Q: What chemical problem does this site on a bacterial short chain dehydrogenase pose for an antibody Fv?

A: It mixes acidic side chains with hydrophobic patches and exposed backbone, so a binder must cover nonpolar surface without stranding charges or hydrogen-bonding groups. All structures and binding effects here are computed predictions, not experimental measurements.

Q: These are the sequences.

Target: MNRTVLITGAGTGFGREIALRLAARQWTVIAGVEIPSQIFQLEHEAEQRGVVVQVEKLDVTDAADRARFSMLDVDVLLADFSHLRQFRVIL

Starting Fv: VH: QVQLQESGPGLVKPSQTLSLTCTVSGGSISSRKSWWSWIRQPPGKGLEWIGVILYDGETTYSPSLKSRVSISWDTSKNQFSLKLSSVTPADTAVYYCARNRLIENTWYIDYWGQGTMVTVSS VL: QSALTQPPSVSGTPGQSVTISCAGANNNIFIFMKVSWYQQLPGTAPKLMIYKDDKRPSGIPDRFSGSKSGNTASLTISGLQAEDEADYYCASLINQVSYVFGTGTKLTVL

Here is the predicted structure of the unmutated complex.
């Protein structure tokens, strides 16, 4: 079964690795990264692993960024609580 | 330069298995950055993706054809093949083999075979 | 398998610009997917014209351009020429390895 996921904070650390691993399991992965330079970095790593990750600028504190995602309907939302360095599965 | 050539019977009777082979030249079928697919086009109609065989030999098929289709490869002959079982006249089409590339985080088809017409008729 | 919706036909005269649209099904995930475009000249196999929404492979004239806004991708052909008369298909992933083509658009050069 193919699943869709939005991951915030996917530019570094745990979020980045989850995005790449779910893509390797054939999930449709939309990875929100906070800093534009992280787009290239994550796309490059995805290419090295032979997977596709849809990387988008998403600063969760930026209203314009959040608006681009306001109507997105995915199976799973993984929101990164960066001050806690933990992920929560949010359905 | 990579070239793909489809081969197989042009006429298949209903209920039989359609079997096609794609021979790849000018490049290796086992390249990690290349995936290999089959696409068909009924006369006068649009392109329909059938399925793919990935760099690790894993296959994925169109949901509408999944129960009747298999894709396999023979890396020693640099070939990959399509089998479509229980054909009906609705399976009449030009069949293309193709190379898919994953470059710049995008998946696209950069080489196509010439296509081979397969007619399903009594 | 859901197809991407394209107009069945468009037409133009030499020198004009024409635009061919490609719309996703009524879900919002297509907004984030990357689109490629293929030209199929009569009696031939398709040829890649645009990838990653707006990138041209080497050898494709710059009068072919792509864009994507919201749920709609577009192929624009400027400076229309008689040899541009062909069928055009958009395509996109629906997951990591599954591909979907658009319904196709016949471009007629008047």
């Amino acid at each position: 079964m193919n699943r869709t996921v939005l991951i915030t904070g996917a530019g570094t650390g745990f979020g980045r690795e989850i995005a790449l691993r779910l893509a390797a399991r054939q999930w449709t992965v939309i990875a929100g990264v906070e800093i534009p330079s992280q787009i290239f970095q994550l796309e490059h790593e995805a290419e090295q692993r032979g997977v596709v990750v849809q990387v988008e600028k998403l600063d969760v504190t930026d209203a314009a960024d959040r608006a681009r995602f306001s109507m997105l309907d995915v199976d799973v939302l993984l929101a990164d609580f960066s001050h806690l360095r933990q992920f929560r599965v949010i359905l | 330069q990579v070239q793909l050539q489809e081969s197989g019977p042009g006429l298949v009777k209903p209920s039989q298995t359609l079997s096609l082979t794609c021979t790849v030249s000018g490049g290796s079928i086992s390249s990690r950055k290349s995936w290999w697919s089959w696409i068909r086009q009924p006369p006068g109609k649009g392109l329909e993706w059938i399925g793919v065989i990935l760099y690790d030999g894993e296959t994925t098929y169109s949901p509408s054809l999944k129960s009747r289709v298999s894709i396999s490869w023979d890396t020693s002959k640099n070939q990959f093949s399509l089998k479509l079982s229980s054909v009906t006249p609705a399976d009449t089409a030009v069949y293309y083999c193709a190379r898919n590339r994953l470059i710049e985080n995008t998946w696209y088809i950069d080489y196509w075979g010439q296509g081979t017409m397969v007619t399903v008729s009594s | 398998q859901s197809a991407l919706t394209q107009p069945p036909s468009v037409s133009g005269t030499p020198g004009q610009s024409v635009t061919i649209s490609c719309a996703g099904a009524n879900n919002n995930i297509f907004i984030f997917m990357k689109v490629s475009w293929y030209q199929q000249l009569p009696g031939t196999a398709p040829k890649l014209m645009i990838y990653k929404d707006d990138k041209r492979p080497s050898g494709i004239p710059d009068r072919f351009s792509g864009s994507k806004s919201g749920n709609t991708a577009s192929l624009t052909i400027s400076g229309l020429q008689a040899e541009d008369e062909a069928d055009y298909y958009c395509a996109s992933l629906i997951n990591q390895v599954s591909y979907v083509f658009g319904t196709g658009t016949k471009l007629t050069v008047l």

How are residues named?

A: Numbering is sequential along each chain. H: and L: mark the binder's heavy and light chains, and unprefixed residues are the target's. Each variant is compared with the parent sequence, the best design so far.

Q: What do H:K33L, H:Y108A and L:N95T do?

A: Together they are predicted to be advantageous, and all enter the parent sequence. In CDR-L3, L:T95 hydrogen-bonds to N2, where asparagine only rested against it. In CDR-H1, leucine gives up a salt bridge to helical E47, so that pairing appears dispensable. H:108 in CDR-H3 makes no lasting contact either way. No single mutation can take the credit.

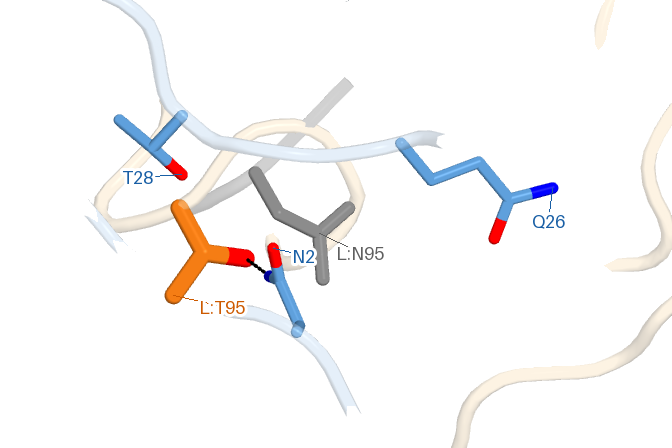
L:N95T near N2, Q26 and T28, with the old side chain gray, the new one orange and target residues blue. Only one of the repeated predictions is pictured each time, with dashes for its possible hydrogen bonds; the text goes by what most predictions agree on, which may be fewer bonds.

Q: And L:N28K with L:S98T?

A: The pair is predicted to be tolerated, without gain, so the parent sequence stays. The CDR-L1 lysine only brushes L72 and D73, where asparagine has no steady contact, and forms no salt bridge. L:98 in CDR-L3 stays off the target.

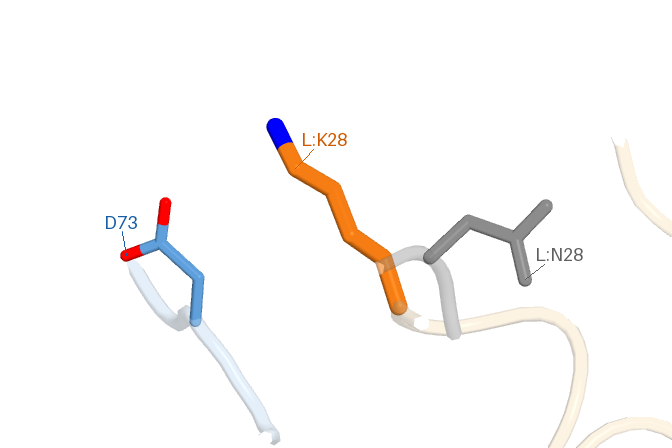
L:N28K beside D73.

Q: How about H:L33P, H:L102G and H:N105G?

A: The prediction is neutral, and none is kept. The CDR-H3 glycines surrender leucine's packing on G50 and V51, and asparagine's contacts with E43, V52 and the V53 backbone. Proline settles against E47 and H:Y55 reaches R49 and G50, which may compensate.

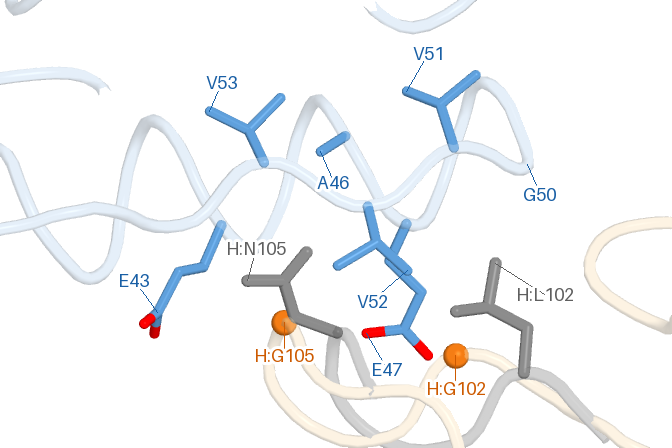
H:N105G and H:L102G with E43, E47 and G50 through V53.

Q: What about H:W35R, H:I103R and L:N28K?

A: This variant is predicted to be advantageous and becomes the parent sequence. Direct contacts explain little: H:R103 in CDR-H3 grazes E47, while H:35 in CDR-H1 and L:28 lack steady contacts before and after. Nearby, L:Q96 gains a hydrogen bond to the W27 backbone. Added positive charge plausibly suits this acidic surface, although L:N28K brings no gain in its earlier pairing.

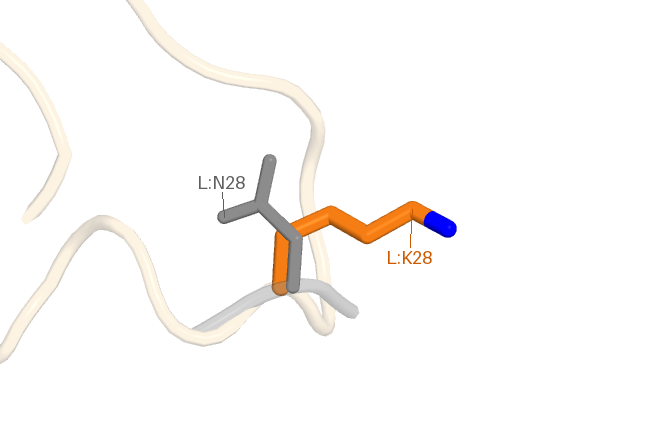
L:N28K, with no target residue close enough to draw.

Q: What comes of H:E104D and L:V97T?

A: They are predicted to be advantageous, and both carry forward. In CDR-L3, threonine keeps valine's packing on Q26 and adds a hydrogen bond to N2, which L:T95 releases. Its similar shape and extra hydroxyl seem suited to this polar spot. In CDR-H3, H:D104 retains a backbone hydrogen bond to E47 despite bringing like charges close. H:R35 also gains a hydrogen bond to Q26.

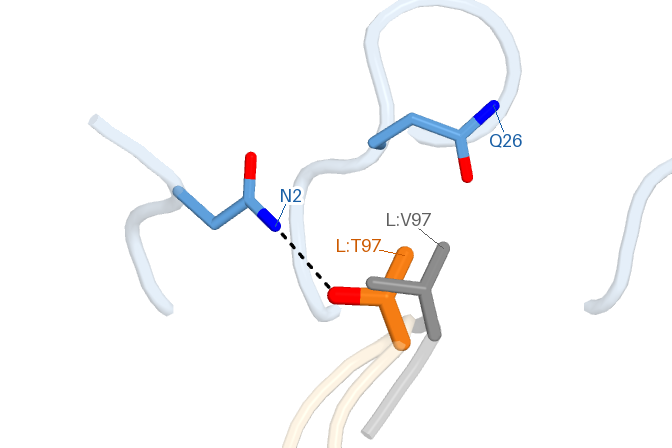
L:V97T with N2 and Q26.

Q: And H:R32S with H:L54Q?

A: The combination is predicted to be damaging and is dropped. In CDR-H2, leucine lies against Q26, whereas glutamine hardly reaches it. In CDR-H1, serine skims G50 much as arginine does. Lost packing or lost positive charge could be responsible.

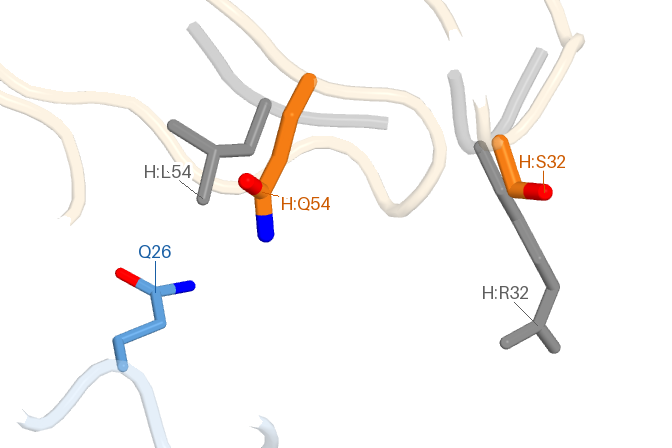
H:L54Q and H:R32S, with Q26.

Q: What happens with H:N105G and H:W107Y?

A: They are predicted to be tolerated, leaving the parent sequence unchanged. Glycine loses hydrogen bonds to E47 and V53 and most of the packing on E43 and V52. Tyrosine, also in CDR-H3, covers V52 as tryptophan does and adds a hydrogen bond to the G50 backbone. Gains and losses seem to cancel.

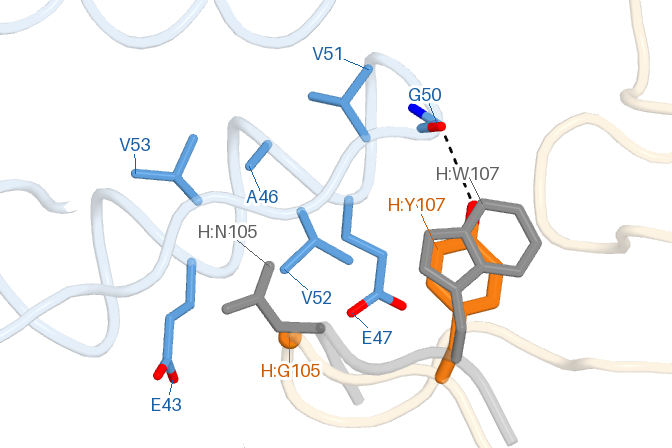
H:N105G and H:W107Y with E43, E47 and G50 through V53.

Q: How do H:R32L, H:L54S and L:I29E fare?

A: They are predicted to be severely damaging, and none is kept. In CDR-L1, glutamate abandons isoleucine's packing on the strand residue I30 and hydrogen-bonds to T4. A carboxylate beside this hydrophobic patch is probably costly to desolvate. Serine also loses Q26, and the new packing of H:L32 on R49 and G50 does not rescue the variant.

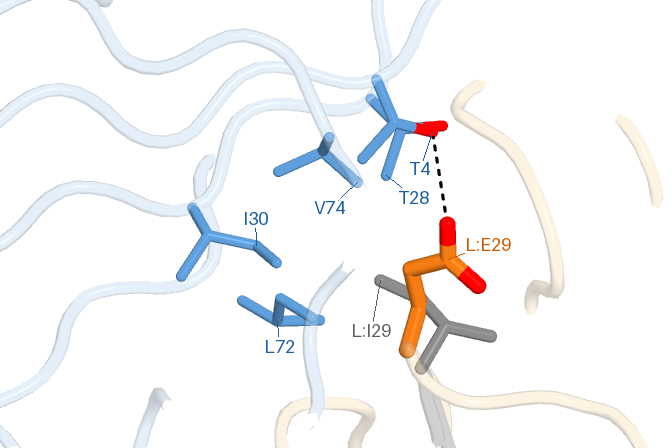
L:I29E among T4, T28, I30, L72 and V74.

Q: And H:W107M with L:T95N?

A: No clear change is predicted, so the parent sequence stands. Methionine loosens tryptophan's hold on V52, but L:L93 moves against that valine. Asparagine leans on N2, where threonine only grazes T28. Both positions appear accommodating.

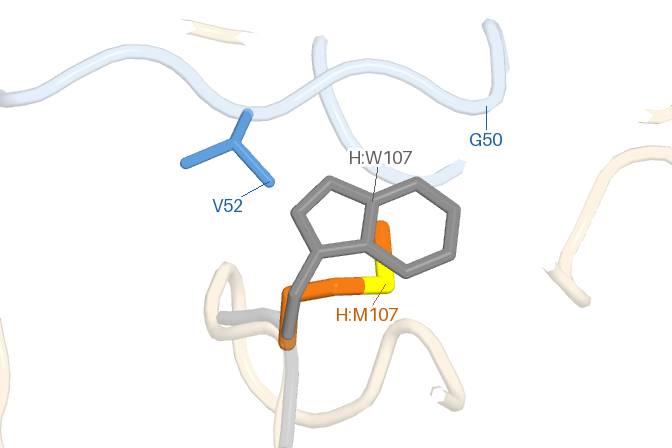
H:W107M near G50 and V52.

Q: What about H:R35I, H:D104E and L:T97I?

A: Heavy damage is predicted, and the variant is discarded. Isoleucine side chains cannot hydrogen-bond, so H:35 loses its link to Q26 and L:97 its link to N2, though L:I97 still rests on Q26. H:E104 keeps the backbone bond to E47, while H:N105 loses its own. The missing polar links are a plausible cause, but the mutations are not separated.

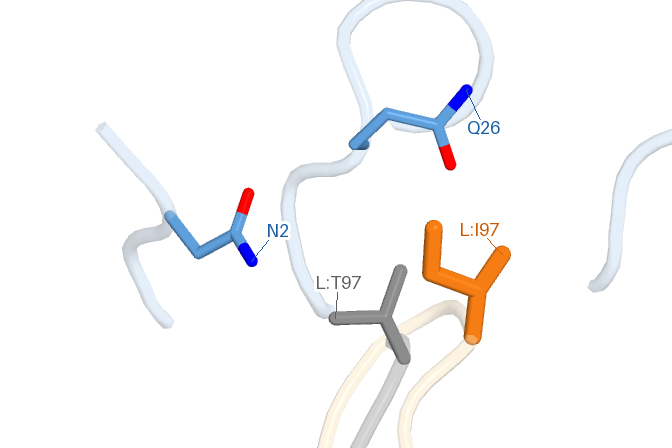
L:T97I with N2 and Q26.

Q: What do H:D104N, L:K52Q and L:T95N give?

A: This set is predicted to be damaging and is not adopted. Glutamine in CDR-L2 breaks lysine's salt bridge to helical E43. H:N104 keeps the backbone bond to E47 without the charge repulsion, and L:N95 gains a hydrogen bond to N2. Since those changes look harmless, the broken salt bridge is the likeliest cost.

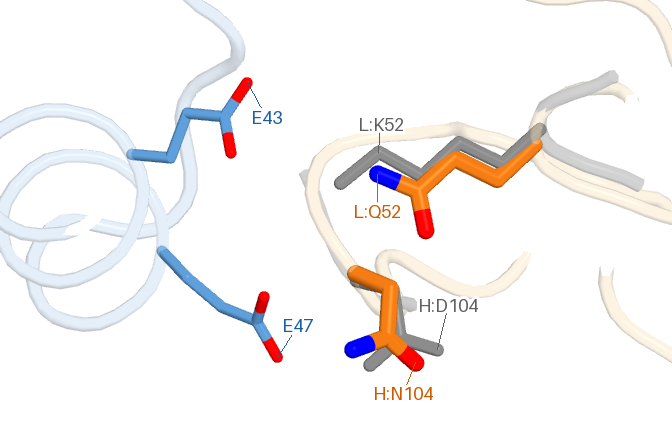
H:D104N and L:K52Q with E43 and E47.

Q: And H:N105G, H:W107Y and L:I31P?

A: These are predicted to be advantageous, and all join the parent sequence. Glycine again sheds asparagine's contacts, tyrosine bonds to the G50 backbone, and H:R32 settles on R49 and G50. The heavy-chain pair alone is neutral, so L:I31P makes the difference in this setting. Neither residue at L:31 holds onto the target; proline may instead stiffen CDR-L1 in a useful shape.

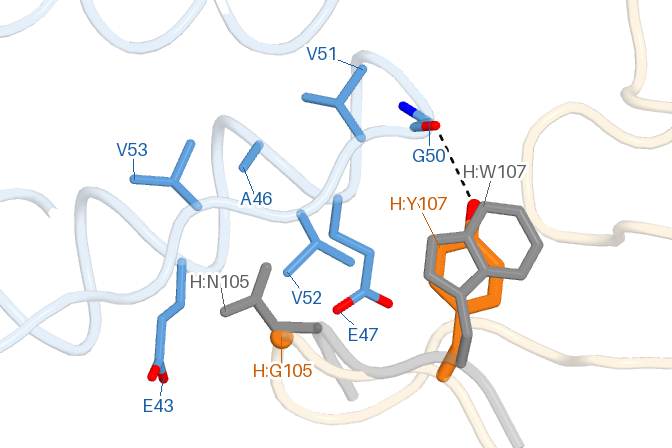
H:N105G and H:W107Y beside E43, E47 and G50 through V53.

Q: How about L:K28D with L:K34Y?

A: The pair is predicted to be strongly damaging and is left out. Both remove positive charge from CDR-L1. At L:28, aspartate loses a backbone-to-backbone hydrogen bond with D73 and crowds that residue with like charge. At L:34, tyrosine trades the salt bridge to the strand residue E56 for a hydrogen bond to E43. Either change could hurt against these acids.

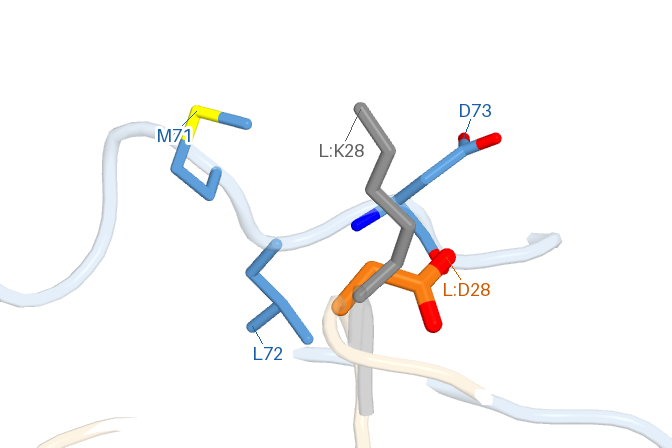
L:K28D with M71, L72 and D73.

Q: What follows from H:R32N, H:L33A and L:F32I?

A: They are predicted to be very damaging, so the parent sequence remains. In CDR-L1, phenylalanine spans I30, E56, F69 and L72; isoleucine picks up Q54 but misses L72, and the neighboring backbone bond to D73 disappears. Alanine no longer reaches E47, and asparagine swaps packing on R49 and G50 for a hydrogen bond to the Q48 backbone. Smaller side chains probably leave both areas poorly covered.

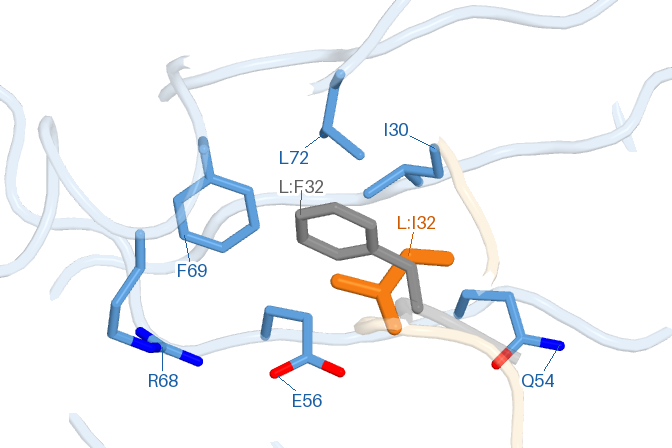
L:F32I among I30, Q54, E56, F69 and L72.

Q: And H:Y55H with L:D54N?

A: Both together are predicted to be tolerated, with no benefit, and are not kept. Histidine in CDR-H2 loses only a glancing touch on R49, and L:54 in CDR-L2 makes no steady contact as either residue. These positions look peripheral.

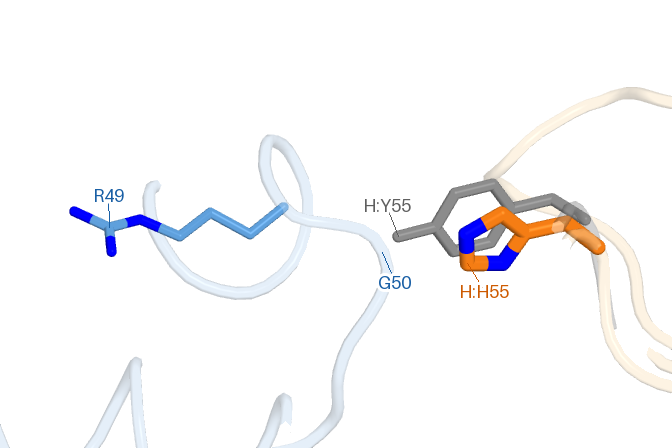
H:Y55H near R49 and G50.

Q: What do H:N100G and H:R101L do?

A: They are predicted to be advantageous and are retained. Neither CDR-H3 position engages the target before or after, so the effect may come through loop shape. H:G105 gains a backbone hydrogen bond to E47 and H:R35 bonds to the G50 backbone, while H:Y107 lets go of G50 and V52. Losing an arginine here also suggests that the placement of charge matters more than its total.

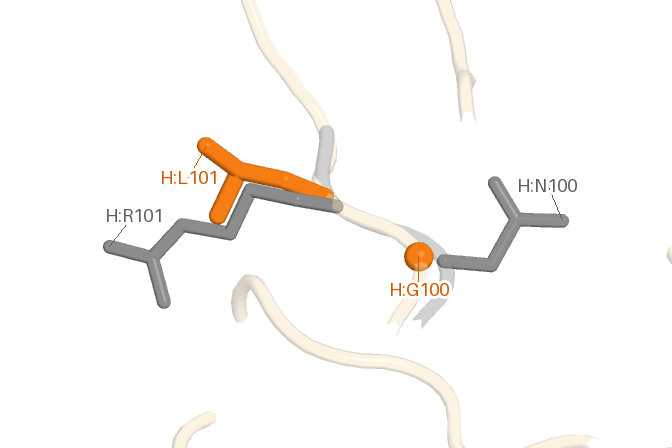
H:N100G and H:R101L, with no target residue close enough to draw.

Q: Which design is best overall?

A: That variant, which is predicted to be far better than the start and has a confidently modelled interface.

Final Fv: VH: QVQLQESGPGLVKPSQTLSLTCTVSGGSISSRLSRWSWIRQPPGKGLEWIGVILYDGETTYSPSLKSRVSISWDTSKNQFSLKLSSVTPADTAVYYCARGLLRDGTYAIDYWGQGTMVTVSS VL: QSALTQPPSVSGTPGQSVTISCAGANNKIFPFMKVSWYQQLPGTAPKLMIYKDDKRPSGIPDRFSGSKSGNTASLTISGLQAEDEADYYCASLITQTSYVFGTGTKLTVL

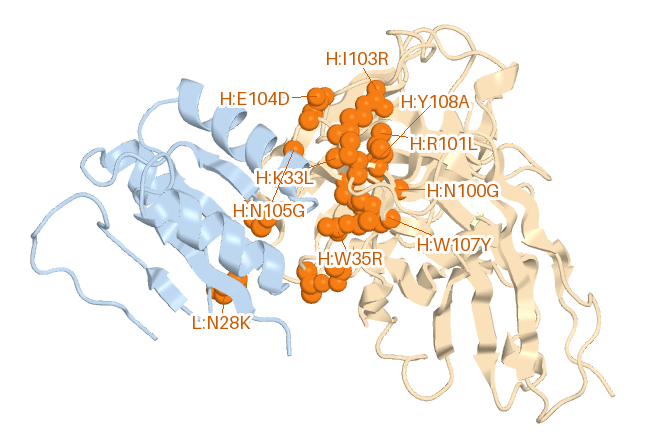
The whole final complex, with the target pale blue, the binder pale orange and side chains that differ from the start as orange spheres.

Q: What does this target want from a binder?

A: The predictions favor hydrophobic side chains on the patch around I30, F69 and L72, supplied by L:I29 and aromatic L:F32, with L:M33 over T28 and Q54. They favor lysines at L:34 and L:52 to pair with E56 and E43. At the polar edge, L:Q96 bonds to the W27 and V52 backbone, and small, polar threonine suits L:97.

On the heavy chain, they favor arginines at H:32 and H:35 by R49 and G50, and leucine at H:33 against E47, which also takes backbone hydrogen bonds from H:104 and H:105. Proline at L:31 and the H:G100 and H:L101 pair seem to help indirectly.

The predictions disfavor acids beside I30 or D73, removal of the salt-bridging lysines, a smaller L:32, polar replacements for H:L54, and nonpolar ones at H:35 and L:97. These changes all occur in combinations, so their individual costs remain inferences.